# Substitutions in a nanobody against a histidine kinase

The target is a histidine kinase from Hyphomicrobiales, possibly a single domain of it.

Target sequence: MDMNTAPIFAPPDNPCELRGDHRPVDLVFLSRQTGGDRALEEEVLRLFAKQAAMLGDDLRTLTDNEQRKRQAHTLKGAARAIGAFGLADHALQIETEPDNPAPVTALLREVGTVRDYIASLLR

Starting nanobody, numbered sequentially: QVQLVESGGGLAQAGGSLRLSCAASGRTFGDFVMAWFRQPPGKEREFVAAGSFPSGRTYYADSVKGRFTISRDNAKNTVYLQMNSLKPEDTAVYYCAALLVVLGLRPEYAAYWGQGTQVTVSS

Backbone model:
Amino acid sequence: MDMNTAPIFAPPDNPCELRGDHRPVDLVFLSRQTGGDRALEEEVLRLFAKQAAMLGDDLRTLTDNEQRKRQAHTLKGAARAIGAFGLADHALQIETEPDNPAPVTALLREVGTVRDYIASLLR
Amino acid sequence: QVQLVESGGGLAQAGGSLRLSCAASGRTFGDFVMAWFRQPPGKEREFVAAGSFPSGRTYYADSVKGRFTISRDNAKNTVYLQMNSLKPEDTAVYYCAALLVVLGLRPEYAAYWGQGTQVTVSS
Repeated sequence: MDMNTAPIFAPPDNPCELRGDHRPVDLVFLSRQTGGDRALEEEVLRLFAKQAAMLGDDLRTLTDNEQRKRQAHTLKGAARAIGAFGLADHALQIETEPDNPAPVTALLREVGTVRDYIASLLR
Repeated sequence: QVQLVESGGGLAQAGGSLRLSCAASGRTFGDFVMAWFRQPPGKEREFVAAGSFPSGRTYYADSVKGRFTISRDNAKNTVYLQMNSLKPEDTAVYYCAALLVVLGLRPEYAAYWGQGTQVTVSS
């Protein structure tokens, strides 16, 4: 893809304002972000499922508060960019309270929910 | 966790070539969009090249298209940037990055960064 035609995806400025949907990934939002390119949607979903699991595991094992805050911030941004707004909310809780281990359990559950949802979509 | 280490920078004459390497340790980088960014003197970090290795898609900034090639060696867990036909404006610190999603090839989406390697192109 020619990058001069503009980035295919850009994170929305205020993604949390768009959602009353309880789905783990807002597919209408994602379709708008990809311009309806199904192959790109599939690639983004597959990559995110793997990357979210890796970052969730990192958040569980990291002990440094600044590293946890940074990783949570990064996961929050990526989740918002694809429409995984519930997961982004859990990442925000960790970013806000990086020394509190309790929100990590909820985040890991939501990562599992997002991954199961993506797997069901791509079968 | 992923650690990224760049190498291969140095001095080159205009018209010359350099090959940058980015060795990843920890997890395999096949689950990321791997990218090169550069920071010219006194400027912000800018996108150079990216590869999504699950899909095989590659992306290049207009200023380097046709001159630079991103590739990888899975056995060595290493990403390369082959830089041909170098110009003085290619002078910068080059950074390897692992991006969470291909939703805009921006520094904000990097989960992991290398330390940077200096490339200097003289007339």

Every structure and every verdict on binding here comes from computation, with no experimental measurement behind it.

## Trial 1: Proline in place of Val102, asparagine in place of Gly104

In the binder's CDR3, Val102 grazes target Leu40 and Val44, while Gly104 has no stable partner. The pair is superior to the start by the score and becomes the incumbent. Pro102 rests against target Val44 and Leu47, and Asn104 brushes target Gln33 and Ala81. Binder Val101 and Ala111 gain packing, although Leu100 loses a backbone hydrogen bond. Proline's ring may suit this nonpolar helical surface, but neither substitution is tested alone.

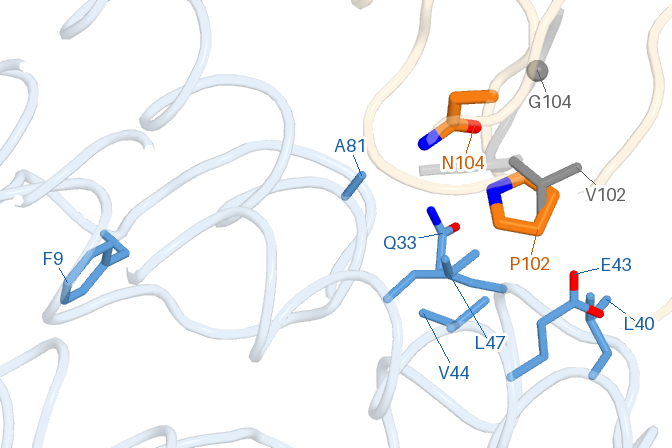
Proline in place of Val102 and asparagine in place of Gly104 near target Gln33, Val44, Leu47 and Ala81, with old side chains gray, new ones orange and target residues blue. The close-ups each come from a single predicted structure, whose polar contacts are dashed; only those that persist from model to model count as bonds in the text.

## Trial 2: Valine in place of Leu100

Leu100 of CDR3 lies against target Gln51, Leu55, Thr74 and Ala78. By the score the variant is about level, so the incumbent stays. Valine keeps only the Gln51 and Ala78 contacts, suggesting that leucine's extra reach adds little.

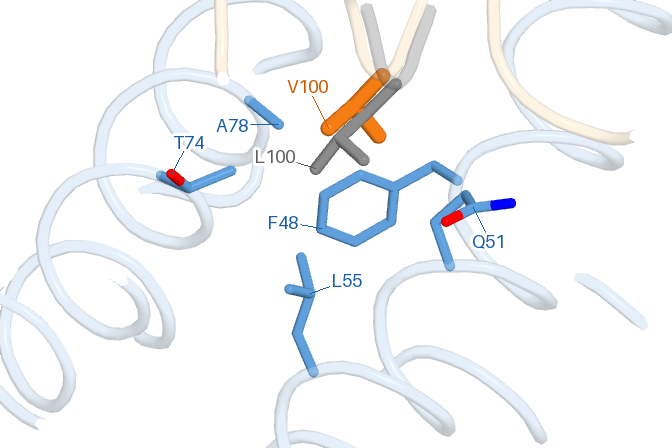
Valine in place of Leu100 near target Gln51, Leu55, Thr74 and Ala78.

## Trial 3: Glutamine in place of Leu103

Leu103, also in CDR3, nestles among target Gln33, Val44, Ala81 and Ile82. The substitution is far inferior by the score and is dropped. The binder can no longer be placed reliably, perhaps because a polar amide is costly to bury in this largely hydrophobic patch.

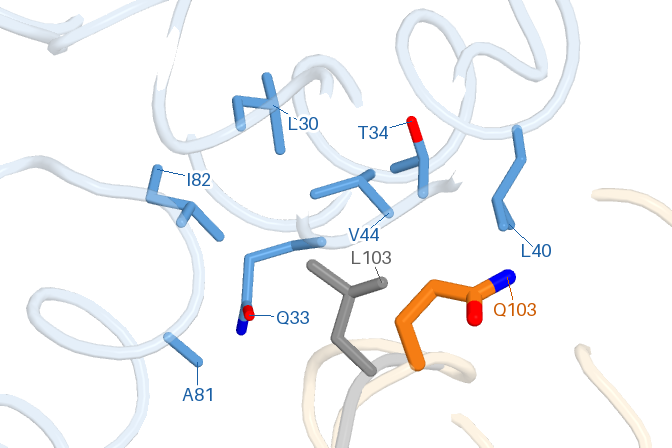
Glutamine in place of Leu103, overlaid on the earlier pose near target Val44, Ala81 and Ile82.

## Trial 4: Aspartate in place of Glu108

Glu108 of CDR3 only skims target His73. Aspartate proves superior by the score and is kept. It hydrogen-bonds to that histidine through both side chain and backbone. Binder Val101, Tyr109 and Ala110 gain contacts with target Ala78, His73 and Thr74 respectively, while binder Leu103 and Ala111 lose some packing. The shorter acid probably lets the loop settle closer.

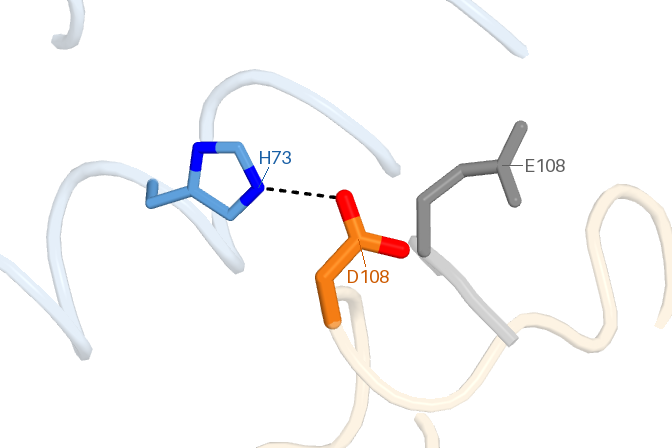
Aspartate in place of Glu108 beside target His73.

## Trial 5: Threonine in place of Tyr109, phenylalanine in place of Tyr112

In CDR3, Tyr109 covers target His73 and Gly77, and Tyr112 lightly meets target Asp58 and Gln71. The result is inferior by the score, leaving the incumbent unchanged. Thr109 merely grazes target Gly77, Phe112 has no lasting contact, and binder Val101 leaves target Ala78. Glycine leaves room on a helix for a flat ring, so losing Tyr109 is a plausible cause.

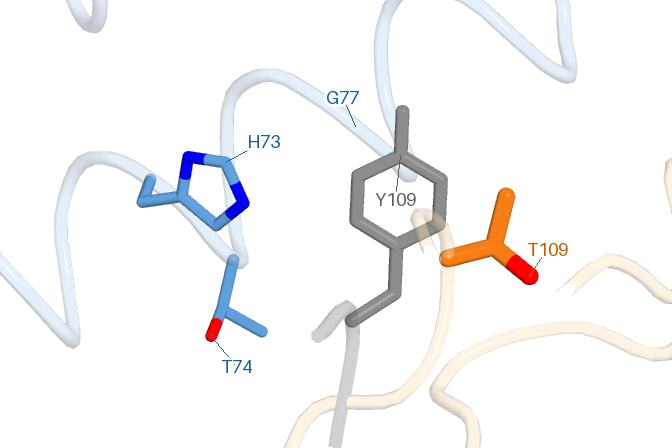
Threonine in place of Tyr109 near target His73, Thr74 and Gly77.

## Trial 6: Lysine in place of Tyr109, tryptophan in place of Tyr112

The same tyrosines change, one seated on target His73 and Gly77, the other peripheral. This pair is also inferior by the score and is discarded. Lys109 finds no stable partner, Trp112 brushes target Gln71, and binder Leu100 and Val101 lose some packing. Both trials point to the ring at 109, though neither isolates it.

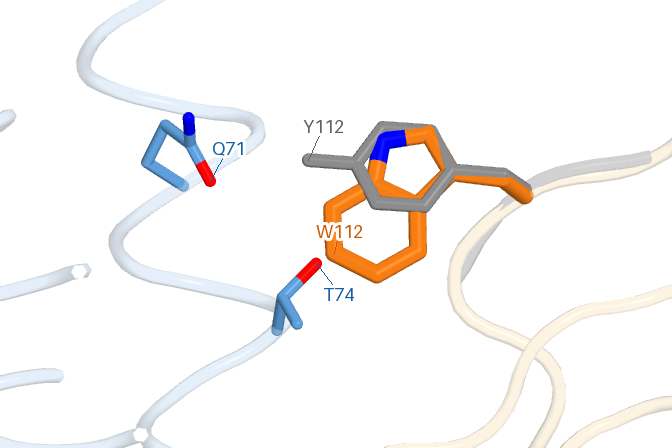
Tryptophan in place of Tyr112 near target Gln71 and Thr74, with the old binder overlaid on the new pose.

## Trial 7: Phenylalanine in place of Leu99

Leu99 of CDR3 makes no consistent target contact. Superior by the score, the variant becomes the incumbent. Phe99 makes none either, but binder Leu100 gains target Leu75 while binder Leu103 loses target Ile82. The effect may be indirect, through the loop's shape.

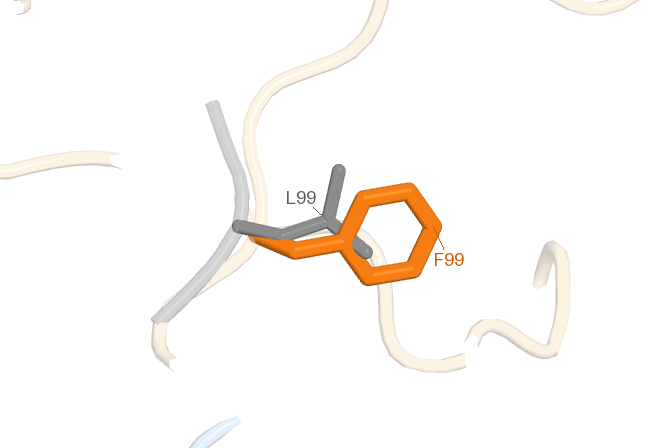
Phenylalanine in place of Leu99, with no target residue near enough to draw.

## Trial 8: Asparagine in place of Gly30, serine in place of Phe32

In CDR1, Gly30 has no regular partner and Phe32 leans on target Gln51. Together the substitutions are superior by the score, and both are carried forward. Asn30 remains unengaged, Ser32 skims target Leu47 and Gln51, and binder Asp108 loses its backbone hydrogen bond. These contacts do not explain the gain.

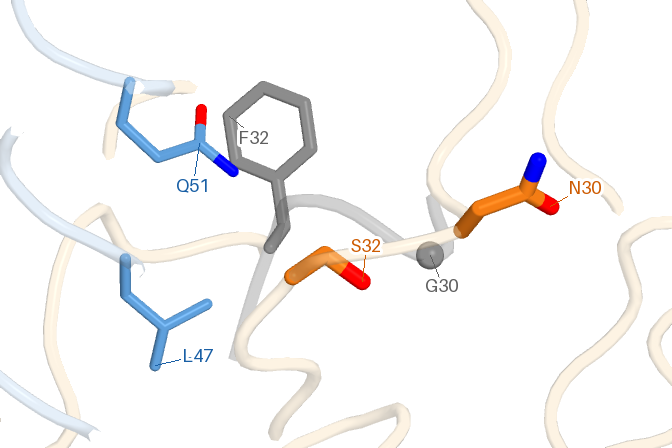
Asparagine in place of Gly30 and serine in place of Phe32, with target Leu47 and Gln51.

## Trial 9: Glutamate in place of Asp108

Binder Asp108 presses against target His73 and hydrogen-bonds to it. The reversion is inferior by the score, so aspartate stays. Glutamate offers only a backbone hydrogen bond to the histidine. Since the charge is the same, side-chain length probably accounts for the difference.

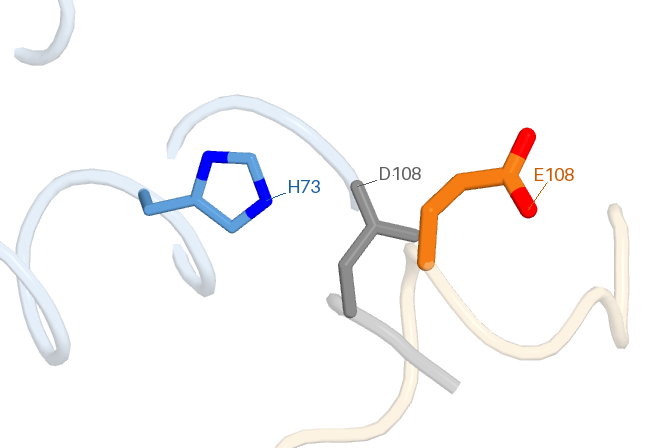
Glutamate in place of Asp108 beside target His73.

## Trial 10: Alanine in place of Ser55, arginine in place of Leu103

Ser55 of CDR2 hydrogen-bonds to target Glu43, while binder Leu103 contacts target Val44 and Ala81. By the score this variant is far inferior, and it is rejected. Its position on the target is uncertain. Removing a hydroxyl and bringing charge into a nonpolar patch could each be responsible.

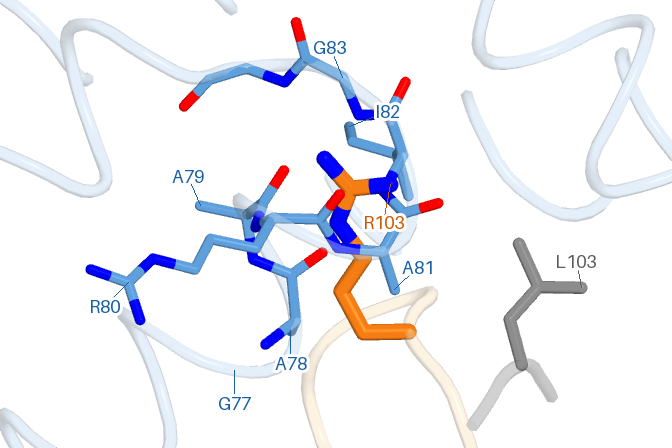
Arginine in place of Leu103, overlaid on the earlier pose near target Ala78, Ala81 and Ile82.

## Trial 11: Valine in place of Leu103

Binder Leu103 spans target Val44 and Ala81. Valine is far inferior by the score, and the incumbent stands. It keeps both contacts and adds target Gln33, but the binder shifts. Binder Asn104 gains hydrogen bonds, while Leu100 and Val101 lose some packing and Asp108 loses its bond to target His73. Seating the shorter side chain apparently displaces the rest of the loop.

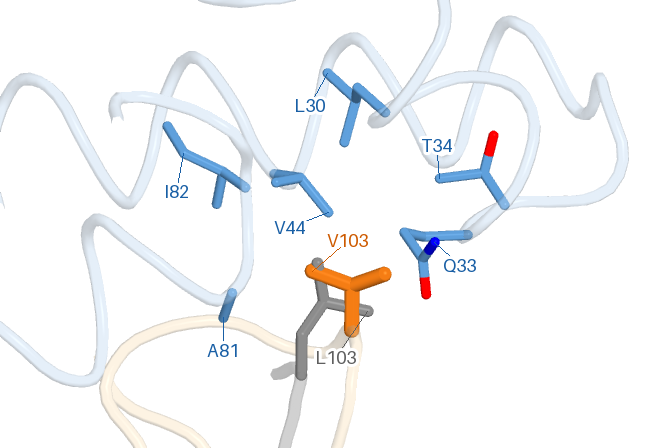
Valine in place of Leu103 near target Gln33, Val44 and Ala81.

## Trial 12: Asparagine in place of Arg57, leucine in place of Val101

Arg57 of CDR2 forms salt bridges with target Asp37 and Glu43 and lies along target Leu40. Val101 of CDR3 fits among target Val44, Phe48, Ala78 and Ile82. The combination is set aside as far inferior by the score. Asn57 barely reaches target Glu43, Leu101 trades target Ile82 for Leu47, and binder Asp108 loses its hold on target His73. Lost charge pairing, altered packing or both may be the cause.

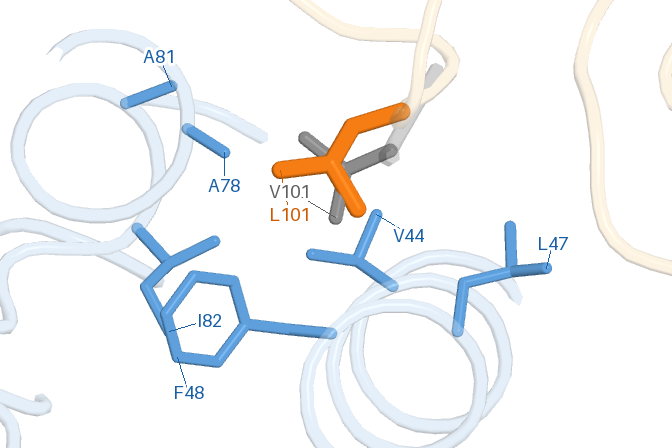
Leucine in place of Val101 near target Val44, Leu47, Phe48, Ala78 and Ile82.

## Trial 13: Threonine in place of Ser55

The hydroxyl of binder Ser55 bonds to target Glu43. Threonine comes out inferior by the score and is not kept. It preserves the bond and adds packing against the glutamate, so the contacts give no clear reason; its methyl group may crowd the site.

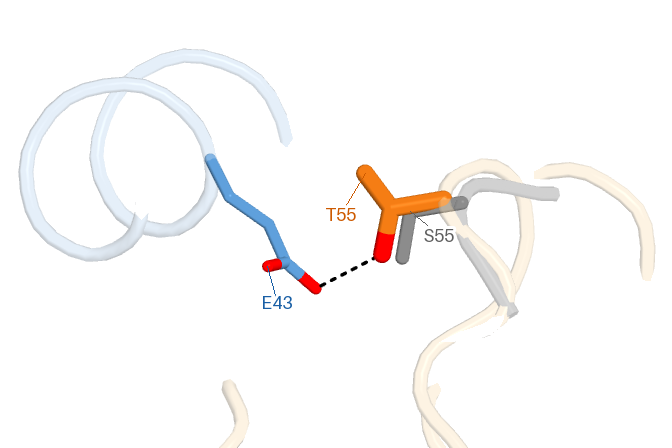
Threonine in place of Ser55 beside target Glu43, with the old binder overlaid on the new pose.

## Trial 14: Phenylalanine in place of Ser55

Binder Ser55 again starts out bonded to target Glu43. The variant is far inferior by the score, so serine remains. The ring contacts target Glu43, Arg46 and Leu47 but cannot replace the hydrogen bond. Bonds gained by binder Ser32 and Asp108 do not compensate, suggesting that position 55 should be small and polar.

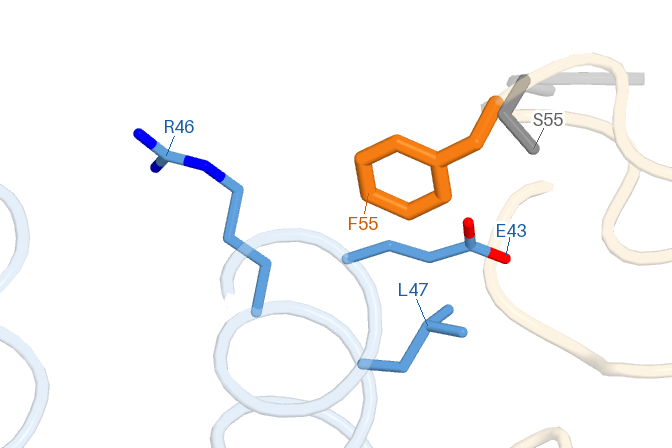
Phenylalanine in place of Ser55 near target Glu43, Arg46 and Leu47, with the old binder overlaid on the new pose.

## Trial 15: Leucine in place of Ala110

The backbone of CDR3 Ala110 hydrogen-bonds to target Arg70 and Thr74. Far inferior by the score, leucine is discarded. No dependable complex is predicted; a bulkier side chain may hold the backbone away from the helix.

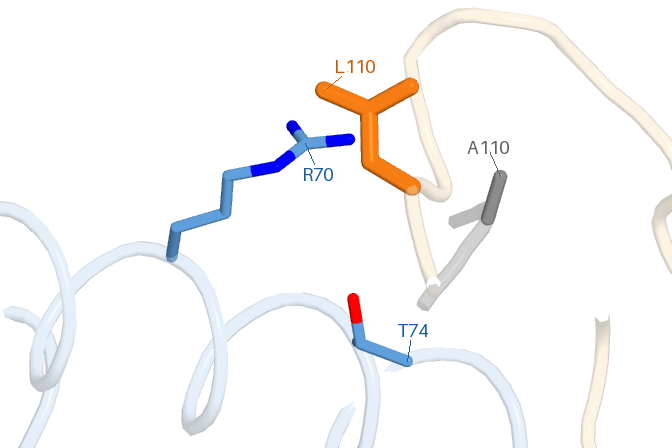
Leucine in place of Ala110, overlaid on the earlier pose near target Arg70 and Thr74.

## Trial 16: Phenylalanine in place of Asp108

Binder Asp108 holds target His73 through packing and a hydrogen bond. The incumbent stays, as phenylalanine is far inferior by the score. The ring hardly meets the histidine, and binder Leu100 and Val101 lose contacts while Leu103 and Ala111 gain some. The loop seems to resettle without its short polar anchor.

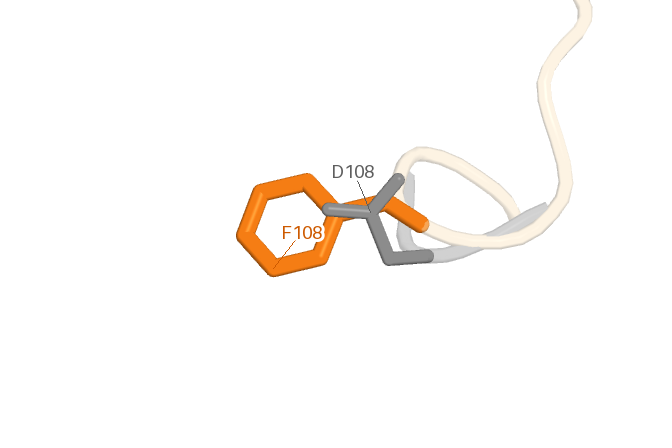
Phenylalanine in place of Asp108, with the old binder overlaid on the new pose and no target residue near enough to draw.

## Trial 17: Asparagine in place of Thr28, tryptophan in place of Phe53

Thr28 of CDR1 has no persistent contact, and Phe53 of CDR2 grazes target Leu47. The pair is superior by the score and is adopted. Asn28 stays unengaged, while Trp53 lightly touches target Glu43 and Leu47. Such faint contacts neither explain the gain nor show which substitution supplies it.

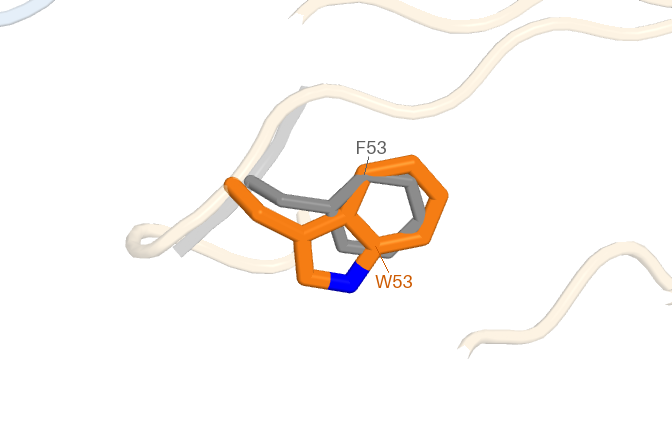
Tryptophan in place of Phe53, with the old binder overlaid on the new pose and no target residue near enough to draw.

## The final design and what the predictions favor

The best design carries Asn28, Asn30, Ser32, Trp53, Phe99, Pro102, Asn104 and Asp108. It is far superior to the start by the score, and its interface is predicted with confidence.

Final sequence: QVQLVESGGGLAQAGGSLRLSCAASGRNFNDSVMAWFRQPPGKEREFVAAGSWPSGRTYYADSVKGRFTISRDNAKNTVYLQMNSLKPEDTAVYYCAAFLVPLNLRPDYAAYWGQGTQVTVSS

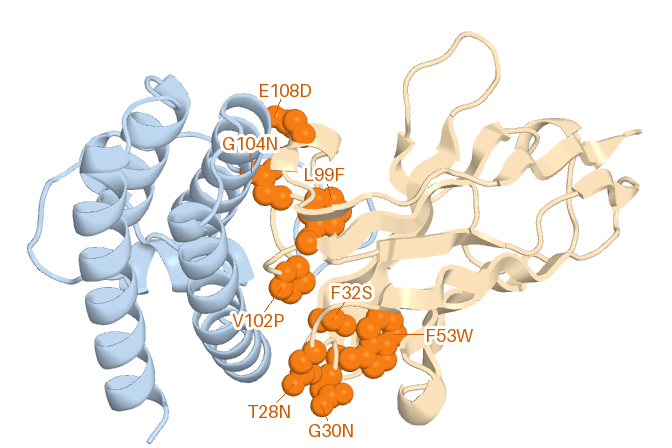
The final complex, with the target pale blue, the binder pale orange and side chains that differ from the start as orange spheres.

The predictions favor a hydrophobic run at binder positions 100 to 103, laid against target Val44, Leu47, Phe48, Ala78, Ala81 and Ile82. Position 100 accepts leucine or valine, whereas 103 strongly prefers leucine to the shorter or polar alternatives tried. Further along CDR3, they favor a short acid at 108 for target His73, probably a ring at 109, and a small residue at 110, whose backbone bonds to target Thr74.

Polar contacts flank this core. Binder Ser52, Ser55 and Arg57 converge on target Glu43, while binder Arg27 and Asp31, both untested, pair with target Asp58 and Lys50 respectively. The predictions disfavor added bulk at 55, 108 and 110 and, less certainly, removing the charge at 57 or enlarging Val101.